# A minibinder against a 4Fe-4S Mo/W bis-MGD-type domain-containing protein

## The starting interface

The starting design was a 71-residue minibinder that laid one strand alongside a strand of its target, a 4Fe-4S Mo/W bis-MGD-type domain-containing protein from Eubacteriales. All structures and binding changes described here were computed, not measured.

Target sequence: MVRSMKRELTCIVCPMGCDLTAEIENGQVVSVTGNTCPRGAKYAEQECVHPERVLTTTAVTEDGGVLPVRTDSTVPREKLFDCMAEVNRQKVRLPITVGTVIIEHIAGTEANLIAAKNMERGK

Starting binder sequence: SDWKEVLKEMDLEKYSKEELKELIDLLEAIVEAPFNAPKEDIFIAGEIYTFKNKEMAKKVLKEAKKALEAS

The predicted pose of the binder on its target:
């Protein structure tokens, strides 16, 4: 007897935001429904087995302050601590505007680390 | 609910005023993002917290602001 599980997800690969249903048998995704394109099916498979997330955290600024930063796309969750090692080595120059790239291809991913907030030089 | 479990794990009573301000800044960045990224990980105080959507972040943000006012 094959045990199957259903997991419901919202696809984030395009503005349509499809409501997906993934069927999982023995720890593997065996089908995806609700997607309008092949990328939705791939997203559901990765989320169920290799989750990816946008990372939002803080980086130290050159004046000792704290700047909210985030990745501009998802990163594999298993690379989170590699990402944090790179973030923690930063001293971010001020002033900075939201969207400014701080680290290109963080942890060897396709994602960049960007400023999540405008920040002026303090003094 | 999901946001209540995150609050339980965070245990905001142990946060300093500066840590609460950092958390508020991170949660505001999630809430104010102009796109549909339904799952975000916040890394703060050596821990990872997953936020499924902006509504979850808004609820935790409200409690973080209350905790800061009470500190």
């Amino acid at each position: 007897m094959v045990r199957s599980m259903k997991r419901e997800l919202t696809c984030i690969v395009c503005p349509m935001g499809c409501d997906l249903t993934a069927e999982i048998e023995n720890g593997q995704v065996v089908s995806v429904t609700g997607n309008t394109c092949p990328r939705g099916a791939k997203y559901a498979e990765q989320e169920c087995v290799h989750p990816e997330r946008v990372l939002t955290t803080t980086a130290v600024t050159e004046d000792g302050g704290v700047l909210p930063v985030r990745t501009d796309s998802t990163v594999p969750r298993e690379k989170l601590f590699d990402c944090m090692a790179e973030v923690n080595r930063q001293k971010v120059r001020l002033p900075i505007t939201v969207g400014t790239v701080i680290i290109e291809h963080i942890a060897g991913t396709e994602a960049n680390l960007i400023a999540a907030k405008n920040m002026e030089r303090g003094k | 609910s999901d946001w209540k479990e995150v609050l339980k794990e965070m245990d905001l009573e142990k946060y300093s005023k500066e840590e609460l301000k950092e958390l508020i800044d991170l949660l505001e960045a999630i809430v104010e993002a102009p796109f549909n990224a339904p799952k975000e990980d916040i890394f703060i105080a050596g821990e990872i917290y997953t936020f499924k959507n902006k509504e979850m972040a808004k609820k935790v943000l409200k409690e973080a602001k209350k905790a800061l006012e009470a500190s």

In the binder's first strand, Asp41 and Phe43 made backbone hydrogen bonds along the target segment from Val54 to Thr57. At the polar end of this pairing, binder Asp41 formed salt bridges with target Arg53 and Arg77. At the nonpolar end, binder Phe43 and Ile48 covered target Leu80, Phe81 and Met84. The binder's second helix lay alongside, with Glu22, Asp25 and Leu26 on a surface that included target Thr58, Val66 and Pro68.

Each mutant was made from, and compared with, the best design at that point, called the parent.

## The first strand and the loop leading into it

Lys39Asn changed a loop lysine that rested against target Arg53 and formed a salt bridge with target Glu47, while sitting near the like charges of target Arg7 and Arg53. With this edit, predicted binding suffered. Asn39 still touched target Arg53, but the salt bridge was gone, and the binder's helix lost its contacts with target Val66 through Glu22 and target Pro68 through Asp25. These losses probably outweighed any relief from repulsion.

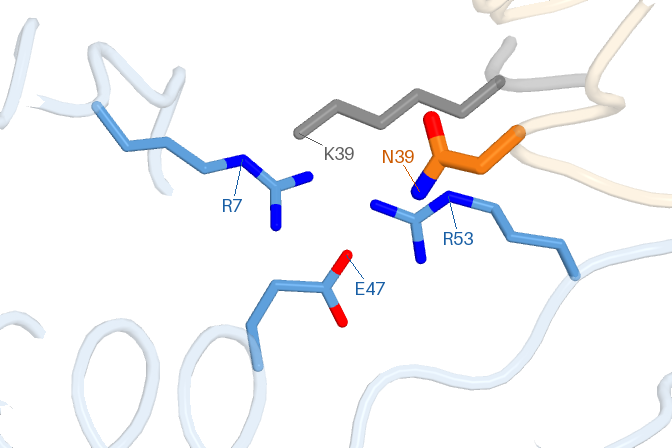
Lys39Asn is shown with the old side chain in gray, the new one in orange, and target Arg7, Glu47 and Arg53 in blue. These views use one predicted model apiece and draw its polar contacts as dashes; the text counts only contacts that most of the models share.

Glu40Arg and Asp41Asn together replaced two neighboring acids. Binder Glu40 had leaned on target Val54 and hydrogen-bonded to target Thr56, while Asp41 had bridged target Arg53 and Arg77. The computed result was a large loss relative to the parent. The mutant could not be placed reliably on the target, and the pair alone did not show which edit was responsible.

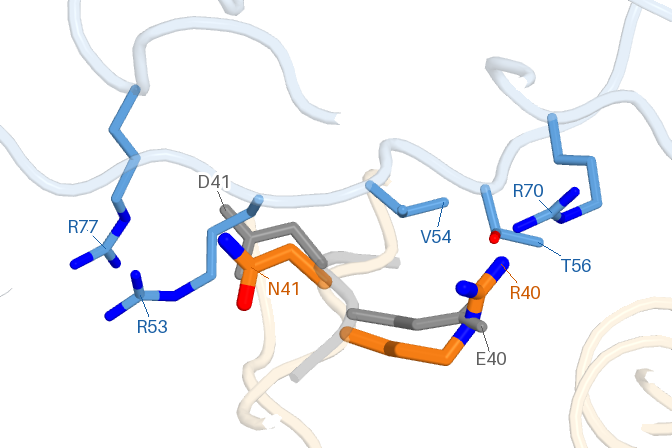
Glu40Arg and Asp41Asn are overlaid on the parent's pose near target Arg53, Thr56, Arg70 and Arg77.

Asp41Asn alone kept the shape of the residue between the two target arginines but removed its charge. The predicted effect on binding was a large reduction. No dependable pose emerged, which suggested that an amide could not stand in for the carboxylate at this basic patch.

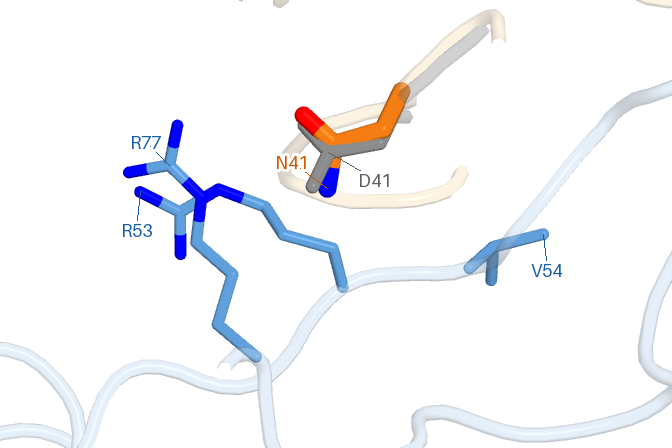
Asp41Asn is overlaid on the parent's pose near target Arg53, Val54 and Arg77.

Glu40Arg alone reversed the charge of the residue touching target Val54 and Thr56. In silico, it lowered affinity sharply. The binding mode was again uncertain, and repulsion from nearby target Arg70 was a plausible cause. Either half of the double mutant was thus enough for a large predicted loss.

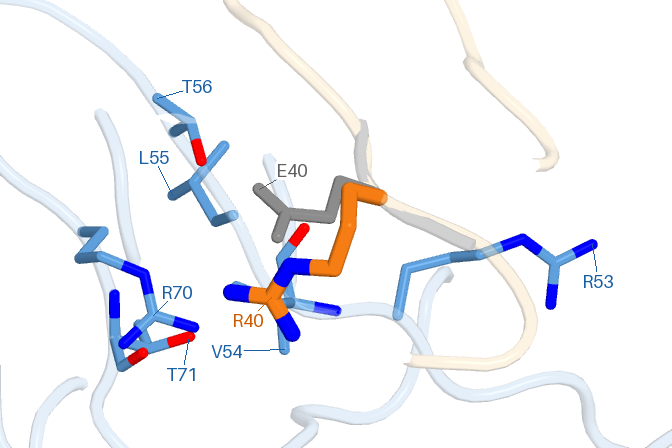
Glu40Arg is overlaid on the parent's pose near target Val54, Thr56 and Arg70.

Glu40Leu put a nonpolar side chain at the same site beside target Val54 and Thr56. The swap left a weaker binder in the model, though the drop was smaller than with arginine. Its contacts could not be assigned with confidence. Leucine has no side-chain group to hydrogen-bond with target Thr56, so packing alone was probably insufficient.

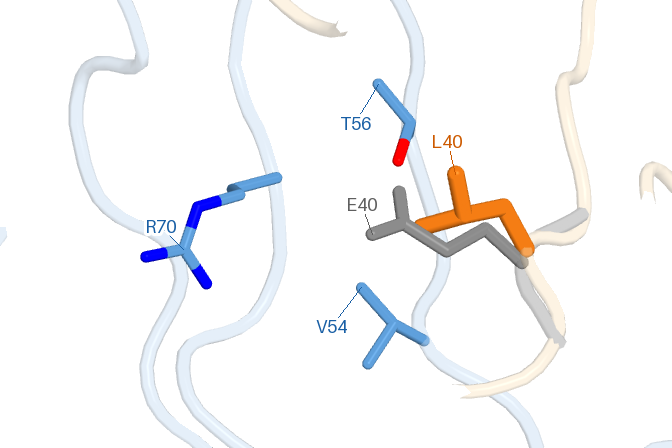
Glu40Leu is shown with target Val54, Thr56 and Arg70.

Glu40Lys exchanged the acid that bonded to target Thr56 for a flexible amine. Predicted binding suffered badly, and the mutant found no well-defined position. Both basic residues had fared worse than leucine, which pointed to a penalty for positive charge on top of the cost of losing the acid.

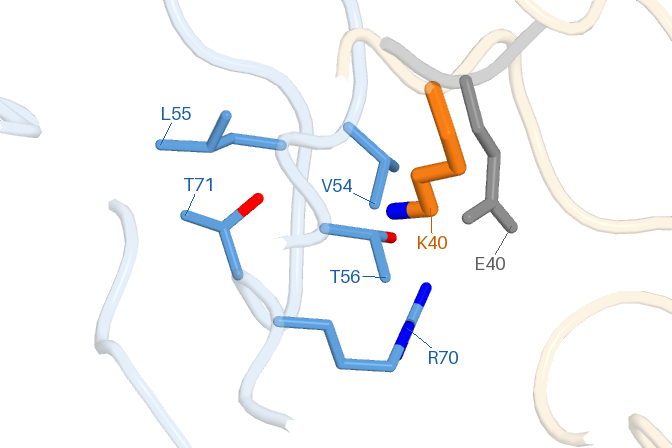
Glu40Lys is overlaid on the parent's pose near target Val54, Thr56 and Arg70.

Phe35Asp and Ile42Ser made two hydrophobic binder residues polar. Phe35, in the loop, had only grazed target Arg70, and Ile42, in the strand, had only grazed target Thr56. The modelled result was a loss of binding relative to the parent, with no trustworthy pose. Such light contacts did not explain it, although either residue might have helped support the binder's own fold.

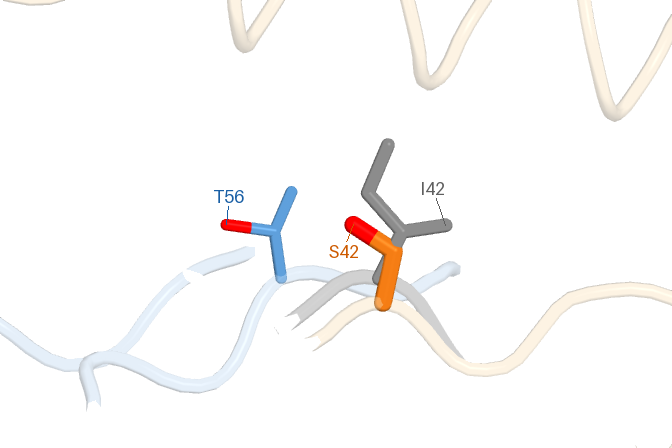
Ile42Ser is shown with target Thr56.

Lys39Asn and Asp41Lys altered the salt-bridge partner of target Glu47 together with that of target Arg53 and Arg77. Judged against the parent, the predicted effect was a reduction in binding. The complex was too uncertain to read, but a lysine facing two arginines was probably unfavorable. Nothing in the contacts explained why the loss was milder than with Asp41Asn.

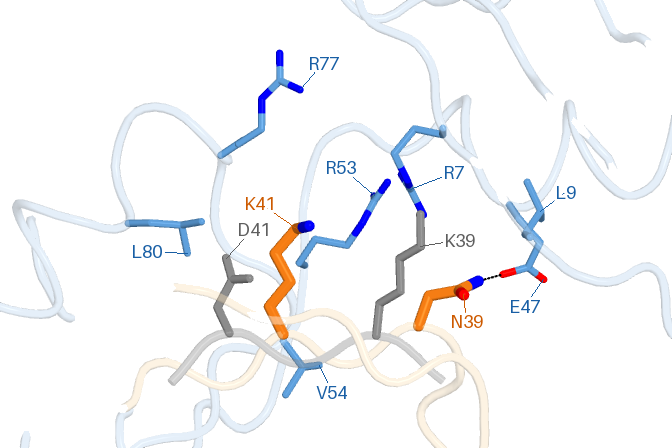
Lys39Asn and Asp41Lys are shown with target Arg7, Glu47, Arg53 and Arg77.

Glu40Asp shortened by one methylene the acid that touched target Val54 and Thr56. In silico, this raised affinity. Asp40 kept both contacts and added a salt bridge with target Arg70. The shorter side chain apparently held its carboxylate in a better place for that arginine, a reading that also fitted the poor results with neutral and basic residues. Glu40Asp was carried forward in the new parent.

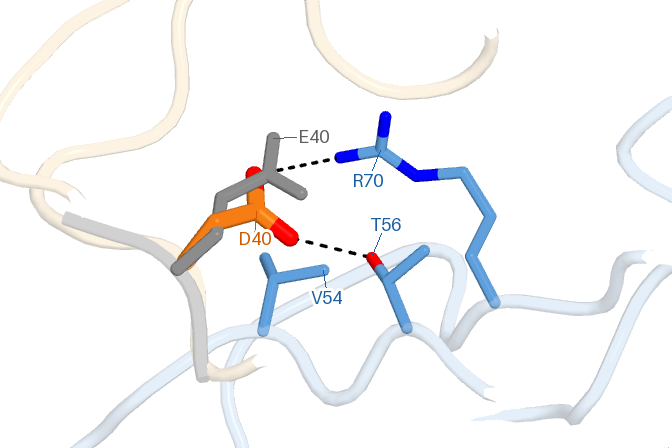
Glu40Asp is shown with target Val54, Thr56 and Arg70.

## The helices and the nonpolar patches

Glu22Ile changed a residue in the binder's second helix that lay against target Thr58 and Val66 in this parent. Swapping in isoleucine gave a stronger predicted binder. Ile22 touched only target Val66, while binder Asp25 gained a packing contact with target Lys117. A branched hydrocarbon probably suited the valine better than a charged group had. This mutant became the parent, now carrying Glu22Ile and Glu40Asp.

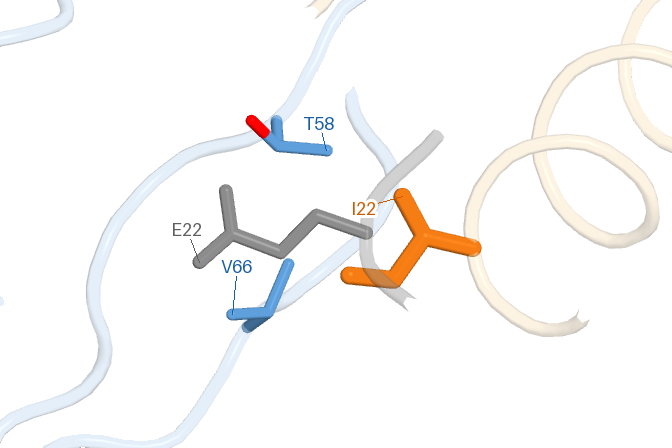
Glu22Ile is shown with target Thr58 and Val66.

Asp2Ser altered a residue in the binder's first helix that had no lasting contact with the target. Predicted binding was essentially unaffected. Ser2 made no steady contact either, as would be expected for a position outside the interface, and the edit was not kept.

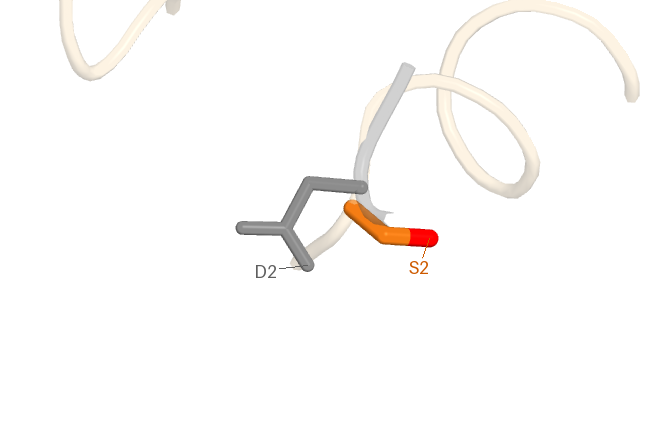
Asp2Ser is shown with no target residue near enough to draw.

Leu26Asn replaced the second-helix leucine that nestled against target Thr56, Thr57, Thr58 and Pro68. The computed result was a large loss of binding relative to the parent. Asn26 merely brushed target Thr58, and binder Asp25 no longer packed against target Lys117. Although similar in size, the polar amide apparently could not seat the helix as the nonpolar leucine had.

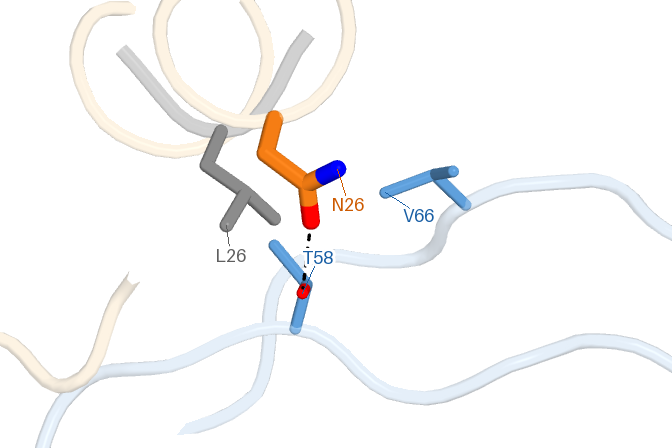
Leu26Asn is shown with target Thr58 and Val66, with the parent overlaid on the mutant's pose.

Asp25Val and Phe43Tyr edited the helix and the strand together. Binder Asp25 had touched target Pro68 and formed a salt bridge with target Lys117, while Phe43 had pressed its ring against target Leu80, Phe81 and Met84. The predicted effect on binding was a large reduction.

Val25 retained target Pro68 but lost target Lys117. Tyr43 kept its backbone hydrogen bonds to target Thr56 and Thr57, but of the nonpolar patch it reached only target Met84. The missing salt bridge, a hydroxyl poorly suited to that patch, or both could have been responsible.

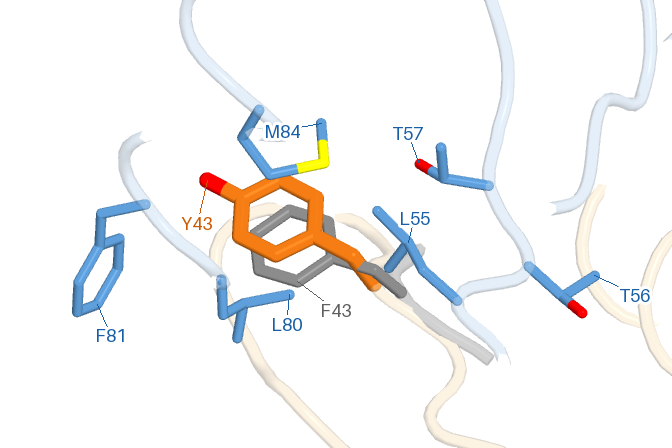
Phe43Tyr is shown with target Thr56, Thr57, Leu80, Phe81 and Met84.

Ile22Met and Leu26His changed successive turns of the helix, where Ile22 had met target Val66 and Leu26 had covered target Thr56 through Thr58 and Pro68. In silico, the pair lowered affinity greatly and yielded no reliable arrangement of the two chains. Given the Leu26Asn result, the polar histidine was the likelier cause, but neither edit was tested alone.

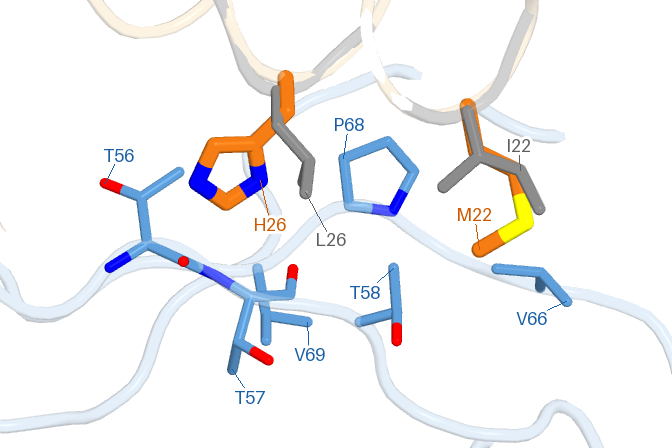
Ile22Met and Leu26His are overlaid on the parent's pose near target Thr56, Thr58, Val66 and Pro68.

## The arginine pair and the interface rim

Asp41Trp put a large aromatic residue in place of the acid bridging target Arg53 and Arg77. The swap left a far weaker binder in the model. Trp41 preserved the backbone hydrogen bonds to target Val54 and Thr56 and spread over target Pro51, Arg53, Pro76 and Arg77, but both salt bridges disappeared. Broader packing apparently did not compensate for the lost charge pairing.

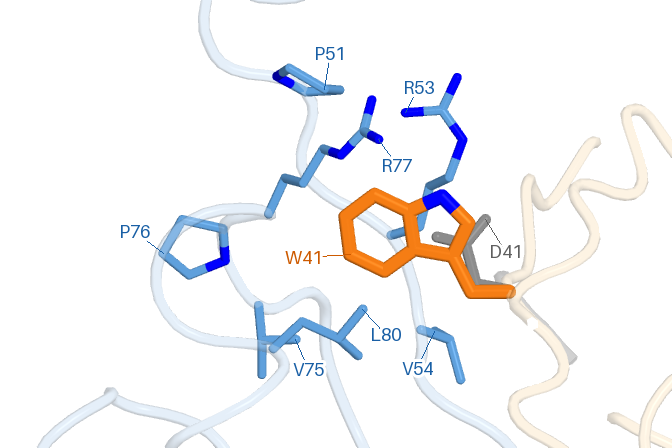
Asp41Trp is shown with target Pro51, Arg53, Pro76 and Arg77.

Trp3Tyr and Phe35Met changed two of the binder's aromatic residues. Trp3, in the first helix, had no persistent target contact, and Phe35 only skimmed target Val54, Arg70 and Asp72. With these edits, predicted binding improved. Neither new residue held a steady contact with the target, but binder Thr50, in the second strand, gained a hydrogen bond to target Arg77. A small shift in the binder's shape or seating was possible, though the contacts did not establish a cause and neither edit could be credited alone. Both were carried into the new parent.

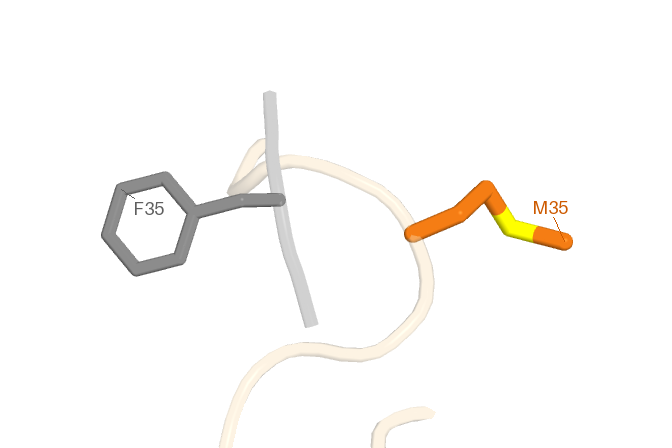
Phe35Met is shown with the parent overlaid on the mutant's pose and no target residue near enough to draw.

Asp41Gly removed the side chain that paired with target Arg53 and Arg77. The computed result was a large loss of binding relative to the parent, and the pose was unresolved. The missing carboxylate was again the likely cause, and glycine's flexibility might also have loosened the strand.

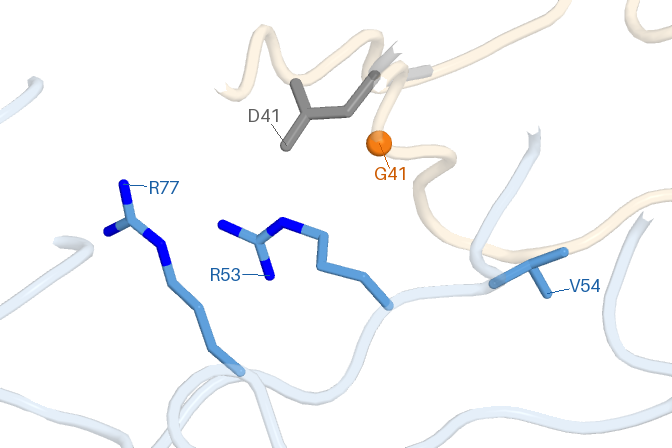
Asp41Gly is shown with target Arg53, Val54 and Arg77.

Leu26Ile and Asp41Lys changed the branching of the residue on target Thr56 through Thr58 and Pro68, and reversed the charge facing target Arg53 and Arg77. Judged against the parent, the predicted effect was a large reduction in binding, with no convincing placement on the target. The charge reversal was a likely contributor, since every mutant lacking Asp41 had lost ground. The effect of Leu26Ile by itself remained unknown.

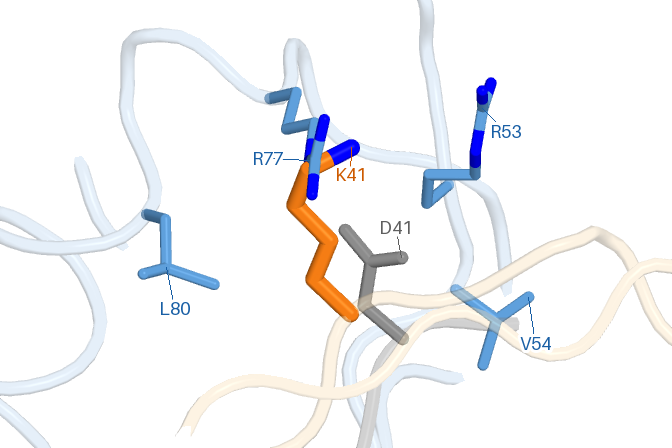
Asp41Lys is overlaid on the parent's pose near target Arg53, Val54, Arg77 and Leu80.

## The whole interface

The best design carried Trp3Tyr, Glu22Ile, Phe35Met and Glu40Asp. It was predicted to bind far better than the starting design, and its interface was modelled with confidence.

Final binder sequence: SDYKEVLKEMDLEKYSKEELKILIDLLEAIVEAPMNAPKDDIFIAGEIYTFKNKEMAKKVLKEAKKALEAS

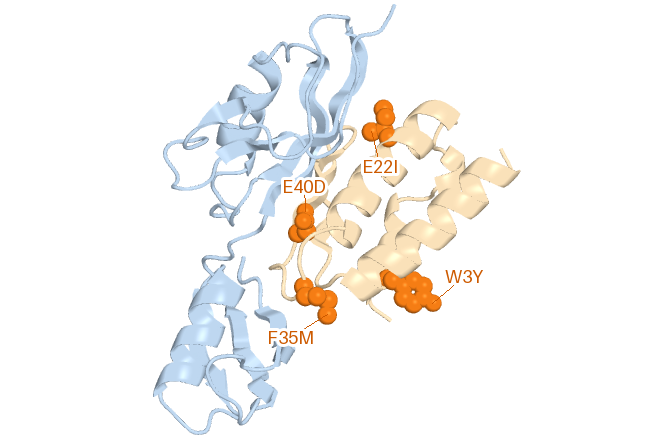
The final complex is shown with the target in pale blue, the binder in pale orange, and the side chains that differ from the start as orange spheres.

The predictions favored a binder strand paired with the backbone of target Val54 and Thr56 and bearing two adjacent acids. Aspartate at binder position 41 bridged target Arg53 and Arg77. At position 40, aspartate did better than glutamate and engaged both target Thr56 and Arg70. Just before the strand, lysine at position 39, paired with target Glu47, was preferred to asparagine despite the nearby arginines.

On the helix, the predictions favored aliphatic side chains, with isoleucine at binder position 22 against target Val66 and leucine at 26 against the target threonines and Pro68. They also supported keeping binder Asp25 beside target Lys117 and binder Phe43 on target Leu80, Phe81 and Met84, although those two positions were only edited together.

The changes to avoid, by these predictions, were removing or reversing the negative charge at binder positions 40 and 41, making position 26 polar, and making positions 35 and 42 polar together. At the target's arginine pair, a small acid was favored over a bulky side chain that touched more of the surface.